A binder at this site on the STAS/SEC14 domain-containing protein from Xanthocytophaga faces a mixed surface: a helix bearing both hydrophobic and acidic side chains, next to a strand and charged loops. The problem is to cover the nonpolar groups without stripping water from charges that then have no partner. All structures and binding effects here are computed, and would need confirming by experiment.

Target sequence: MVLITKDDQTAITQIEFGKNITVLDTEGYLSVSQMLIDKRQPFGLLFHYTEQYLKHDRLALQIQDGWFKTHALPAHVNCFGLAVVAETIENLGYAKHFQQKLIKKFLGCQTTFFKTVTEAENWLMLQKQTLSA

Starting minibinder, 81 residues: DASFDEDAAELRRYLREIARRHGGRLETPDRLDPDRIVVFEINTDDGRLRVVFRRDPRSGRITFKFPSTDDRSARRRRRRR

Predicted structure:
Amino acid sequence: MVLITKDDQTAITQIEFGKNITVLDTEGYLSVSQMLIDKRQPFGLLFHYTEQYLKHDRLALQIQDGWFKTHALPAHVNCFGLAVVAETIENLGYAKHFQQKLIKKFLGCQTTFFKTVTEAENWLMLQKQTLSA
Amino acid sequence: DASFDEDAAELRRYLREIARRHGGRLETPDRLDPDRIVVFEINTDDGRLRVVFRRDPRSGRITFKFPSTDDRSARRRRRRR
Repeated sequence: MVLITKDDQTAITQIEFGKNITVLDTEGYLSVSQMLIDKRQPFGLLFHYTEQYLKHDRLALQIQDGWFKTHALPAHVNCFGLAVVAETIENLGYAKHFQQKLIKKFLGCQTTFFKTVTEAENWLMLQKQTLSA
Repeated sequence: DASFDEDAAELRRYLREIARRHGGRLETPDRLDPDRIVVFEINTDDGRLRVVFRRDPRSGRITFKFPSTDDRSARRRRRRR
């Protein structure tokens, strides 16, 4: 399950990853990510892992990896930051390493880890403020 | 409201392509209404994707939710088949 909250006031989009991530869940959230990129306006991303154990369909992971490799155009992406929120790093093992590596390369933005959503939102607002300099 | 309409229209375009790739159909029971929940549903052999798209009128937040129909919060008033 994936839940996405787009905040127009802060320009922060939160993507919450639940327990079982299916192919459809993955294609759905990648479509929202494509929409953010296509708007060509500054946006911040907050990835929130709410589960201690994440089950990610193998085909869904392949689709995710392929999408990010196909859209690796950091000079054309207006992402001002990626914050990752997870209570435990161990449950994000291989998925965290792939997601972190591919997303950072694709977006060309700073990536930082937090234990709480509040800390992540505060950090993203600072990154946004730095863009206006 | 223009941002809500643009986001919903763009999302419909991407979801239509997902439906095509999976041999499914995109169902849009209601049209764009910023004061209402807009639901996009794709039914495929691999399952059902239901996207709830709405705007919080006070904060201006737009929420996309990809729930399963088996979500407990979605089942509170429905009978099982």

The starting design, the first baseline, leans mainly on its first helix. Binder E10, L11, Y14, I18 and H22 lie along the target helix, while binder R21 pairs with target E27, and binder D7 with target K6 and K39.

The first design carries Y14R, and predicted binding improves greatly. The tyrosine rests against target S31 and M35 and hydrogen-bonds to D38. Arginine keeps that packing, adds target Q34 and forms a salt bridge with D38, probably a better match for the carboxylate. The pose also shifts, bringing binder R61 onto target T5 and binder F66 onto target Y29 and V32. Y14R joins the baseline.

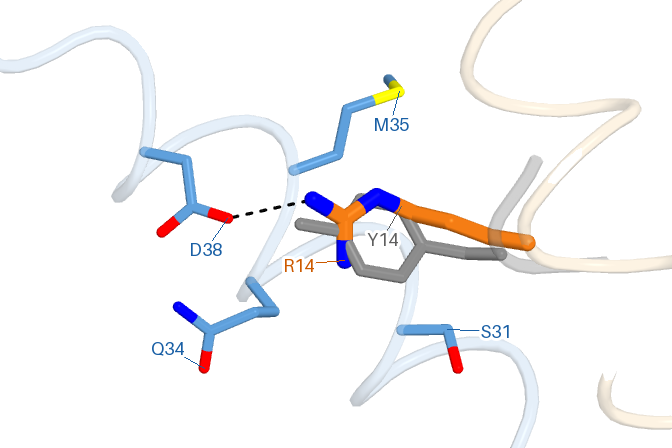
Y14R beside target S31, Q34, M35 and D38, with the old side chain gray, the new one orange and target residues blue. In every panel, a dashed line is a polar contact in that particular model; some don't hold up in repeat predictions, and the text doesn't count them.

With L49D, predicted affinity stands far below the baseline. Both side chains, on the binder's third strand, touch target L24, but aspartate presumably pays for placing a charge against a hydrocarbon. Binder H22 also loses its packing with target L24 and E27, and binder F64 parts from target M35.

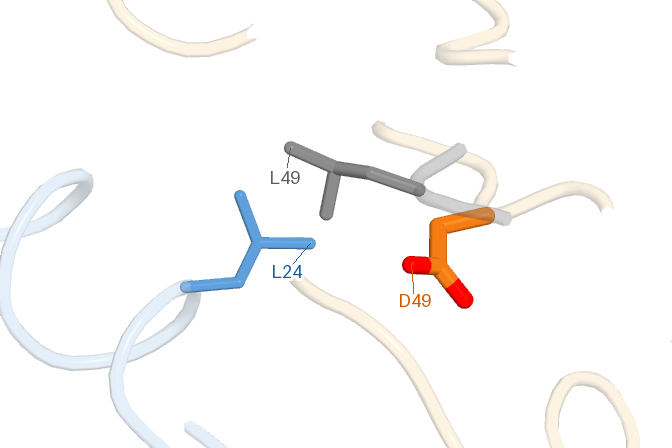
L49D beside target L24, with the old binder laid onto the new pose.

As a result of D45P, modelled affinity is neither gained nor lost. This binder loop position has no lasting target contact with either residue, and a new contact between binder S68 and target M1 brings no evident benefit. The baseline keeps D45.

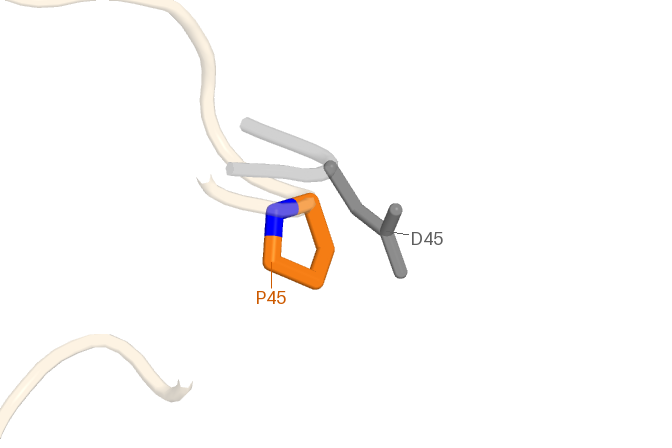
D45P, with no target residue near enough to draw.

For D70P, the predicted outcome is essentially no change in affinity. Proline in the binder's second helix gives up a hydrogen bond to target N20, which suggests that the bond contributes little. The substitution is not kept.

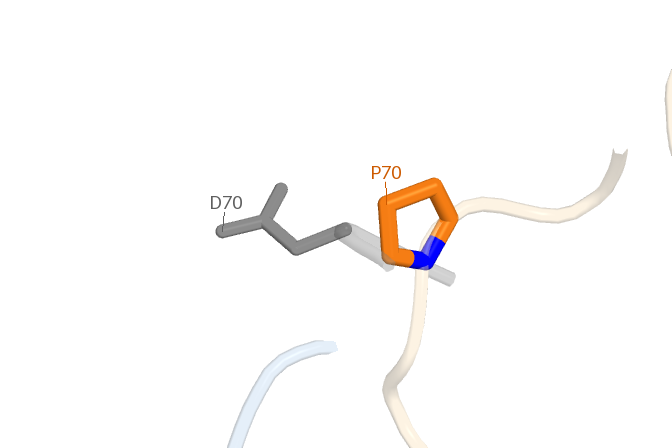
D70P, with the old binder laid onto the new pose and no target residue in range.

Introduce L49M and the model shows a decline in binding. Methionine still meets target L24 and also reaches G28, but the pose shifts, separating binder R14 from target S31 and binder R61 from target T5, while other contacts form. Hydrophobicity alone seems insufficient here, and leucine's shorter, branched shape probably matters too.

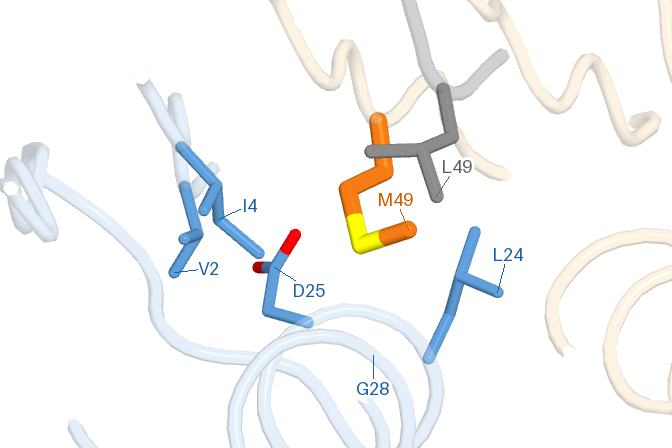
L49M among target V2, I4, L24, D25 and G28, with the old binder laid onto the new pose.

The next substitution is R14M, and computed binding worsens sharply. Methionine lies against target S31 and V32 in a different pose, without arginine's contacts to Q34, M35 and D38. The three residues seen here suggest an order set by target D38: a salt bridge first, a hydrogen bond second, no polar link last.

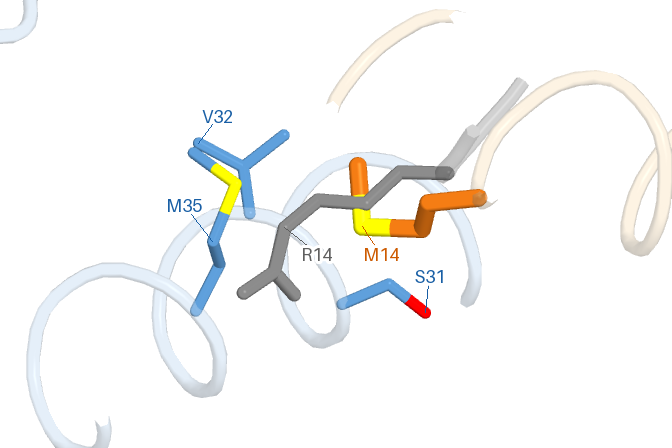
R14M near target S31, V32 and M35, with the old binder laid onto the new pose.

I18Y leaves predicted affinity much diminished against the baseline. Isoleucine in the first helix sits against target E27, whereas the tyrosine design cannot be placed reliably. The ring may be too bulky, but there are no trustworthy new contacts to confirm that.

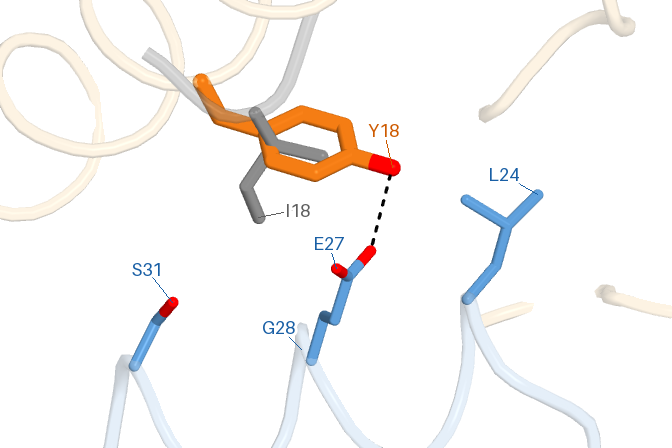
I18Y with target L24, E27, G28 and S31.

Following E10K, expected affinity stays about level. Lysine in the first helix touches target M35 just as glutamate does, so the sign of the charge appears unimportant. Binder S68 gains a hydrogen bond to target N20, but the baseline is unchanged.

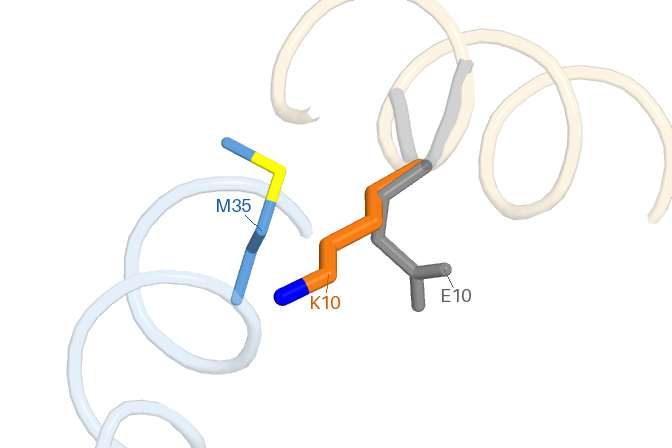
E10K beside target M35.

For I62A, the prediction is a gain of affinity. This residue in the binder's fourth strand makes a backbone hydrogen bond with target K6 both before and after. Its neighbor R61 stops packing against target D7, and nothing in these contacts explains the improvement. The baseline becomes Y14R+I62A.

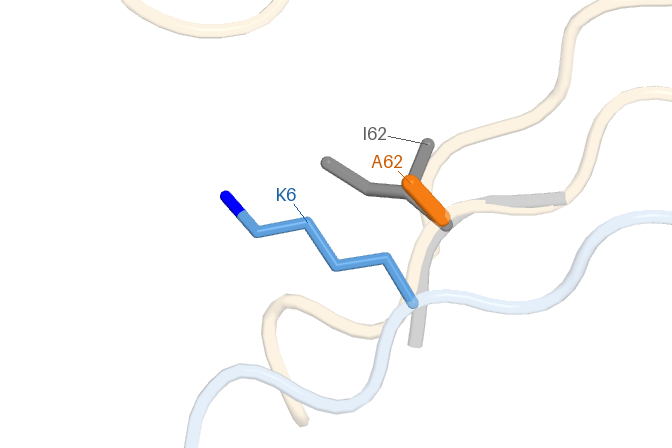
I62A beside target K6.

Introduce P67R and modelled binding shows no real shift. Proline in this binder loop only grazes target M1, and arginine only grazes target D25, with no salt bridge. Binder S68 gains a hydrogen bond to target T22 while binder D70 loses its bond to target N20, possibly an even trade. The baseline keeps P67.

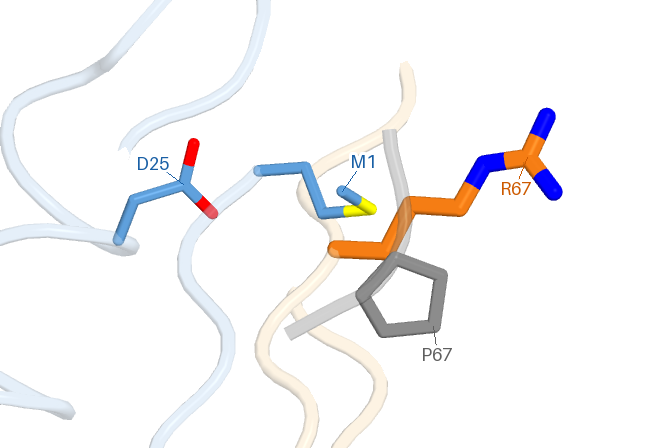
P67R with target M1 and D25.

When the substitution is E10L, predicted binding worsens. Leucine touches target M35 as glutamate does, so the contacts offer no explanation. Since lysine is tolerated, this position may prefer a flexible side chain with a polar tip that can remain in water.

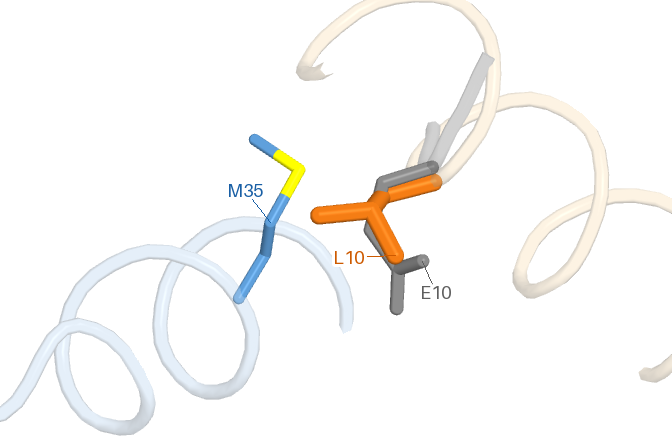
E10L beside target M35.

R55Y retains roughly the computed affinity of the baseline. Either residue on the binder's third strand makes only glancing contact with target D8. A backbone hydrogen bond appears between binder G60 and target D8 without a clear return, and the substitution is not carried forward.

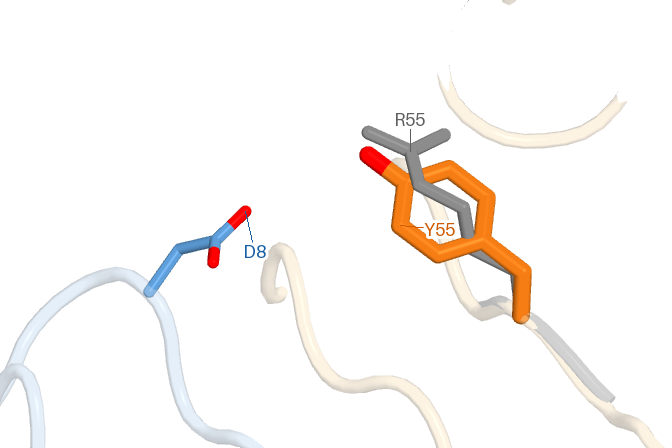
R55Y near target D8.

As a result of D7R in the binder's first helix, predicted affinity falls. Aspartate's salt bridge with target K39 gives way to one between arginine and target D8, along with packing against D8 and M35. The pose shifts, and binder R61 loses both target T5 and its salt bridge to target D7. The new charge pair apparently fails to repay what is disturbed.

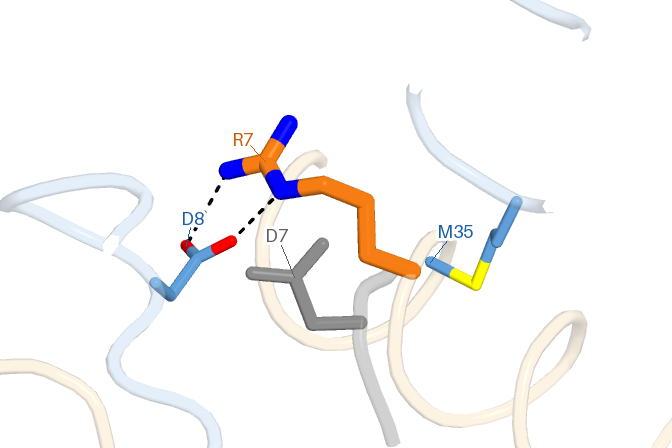
Binder D7R with target D8 and M35, the old binder laid onto the new pose.

For F64I, the predicted outcome is a large loss of affinity. Phenylalanine on the fourth strand makes a backbone hydrogen bond with target I4 and nestles among I4, V32, M35 and L36. Isoleucine holds no consistent contact, and binder F66 also leaves target Y29 and V32. The shorter side chain probably cannot fill the hydrophobic space between the target's strand and helix.

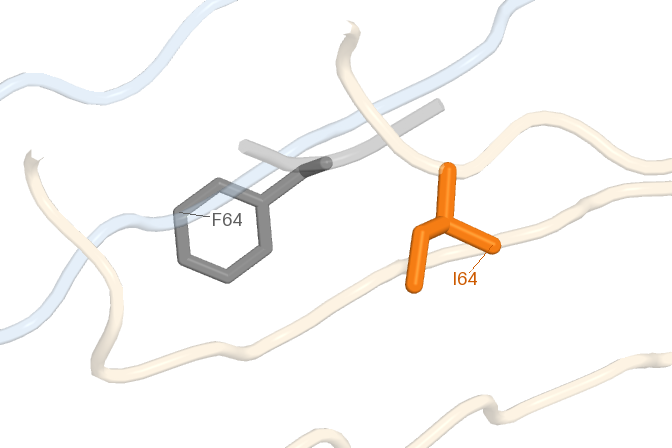
F64I, with the old binder laid onto the new pose and no target residue close enough to draw.

Introduce I18K and the computed result is a steep decline in binding. Lysine still lies against target E27 but forms no salt bridge with it. Binder F64 loses target M35 and L36, and binder T63 loses target T5. Together with I18Y, this suggests that a compact nonpolar residue here helps seat the whole interface.

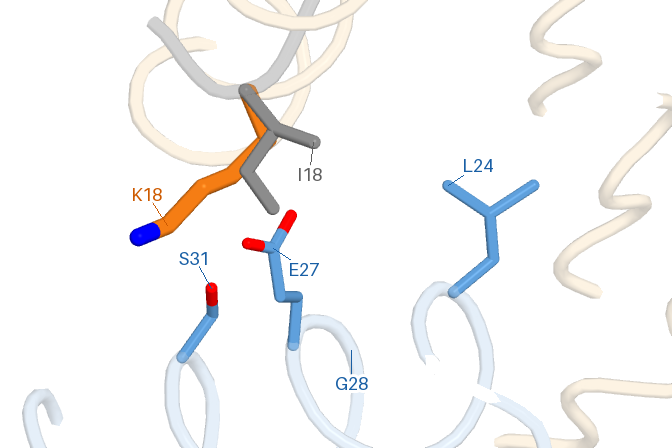
I18K with target L24, E27, G28 and S31.

In the design with D70L, predicted binding holds. Leucine replaces the hydrogen bond to target N20 with simple packing. As with proline, losing that bond seems to cost little, and the baseline keeps its aspartate.

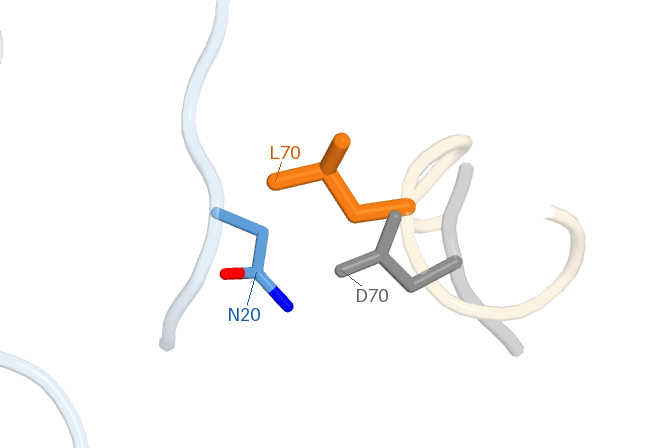
D70L beside target N20.

L11A puts modelled affinity below the baseline. Leucine in the first helix lightly brushes target V32 and M35, and alanine brushes only M35. The pose shifts, with binder H22 no longer packed against target E27 and binder R61 losing target T5 and D7. Leucine's bulk may therefore help position the helix despite its sparse direct contact.

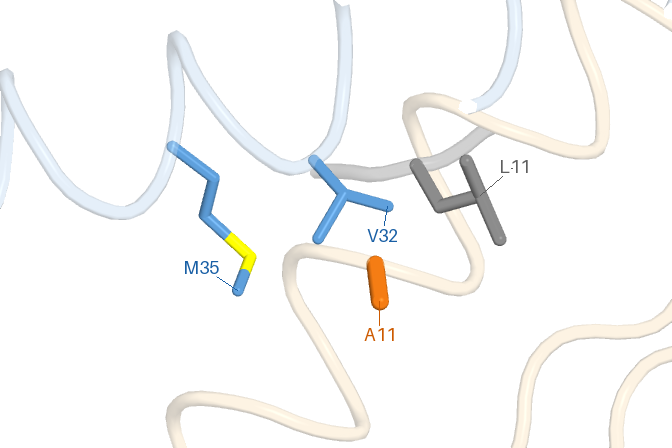
L11A near target V32 and M35.

With F64Y, the expected result is neither gain nor loss of affinity. Tyrosine preserves the backbone bond to target I4 and the packing with I4, V32 and M35, though not L36. Set against isoleucine, this points to the aromatic ring as the useful feature. The baseline keeps F64.

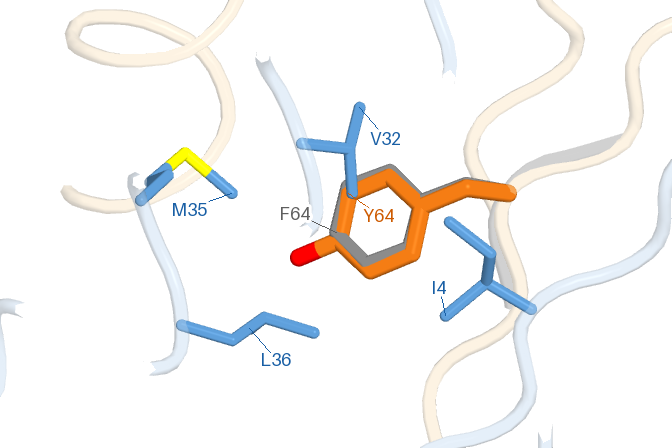
F64Y among target I4, V32, M35 and L36.

The best design overall is Y14R+I62A, which has a confidently modelled interface and is predicted to bind far better than the start.

Final sequence: DASFDEDAAELRRRLREIARRHGGRLETPDRLDPDRIVVFEINTDDGRLRVVFRRDPRSGRATFKFPSTDDRSARRRRRRR

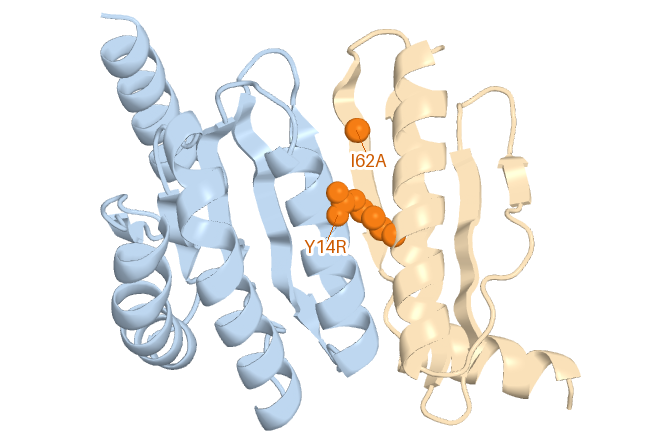
The final complex, with the target pale blue, the binder pale orange and the side chains of Y14R+I62A as orange spheres.

The predictions favor a binder that engages the target's helix and its adjoining strand together. Along the helix, they favor arginine at binder position 14 to pair with target D38, and aspartate at binder position 7 to pair with target K39. Close nonpolar fit also appears to matter: binder I18 against target E27, binder L49 against target L24, and binder L11 in support. Binder position 10 accepts either glutamate or lysine. Binder R21 and H22 supply polar partners for target E27, though neither is tested by substitution.

Along the strand, binder A62, F64 and F66 make backbone hydrogen bonds with target K6, I4 and V2, respectively. The predictions prefer alanine to isoleucine at binder position 62, and call for an aromatic ring at 64 to reach target I4, V32 and M35. On the binder, they argue against methionine at 14, tyrosine or lysine at 18, aspartate or methionine at 49, charge reversal at 7, leucine at 10, and smaller side chains at 11 or 64. The substitutions tried at peripheral binder positions 45, 55, 67 and 70 leave predicted affinity about where it is.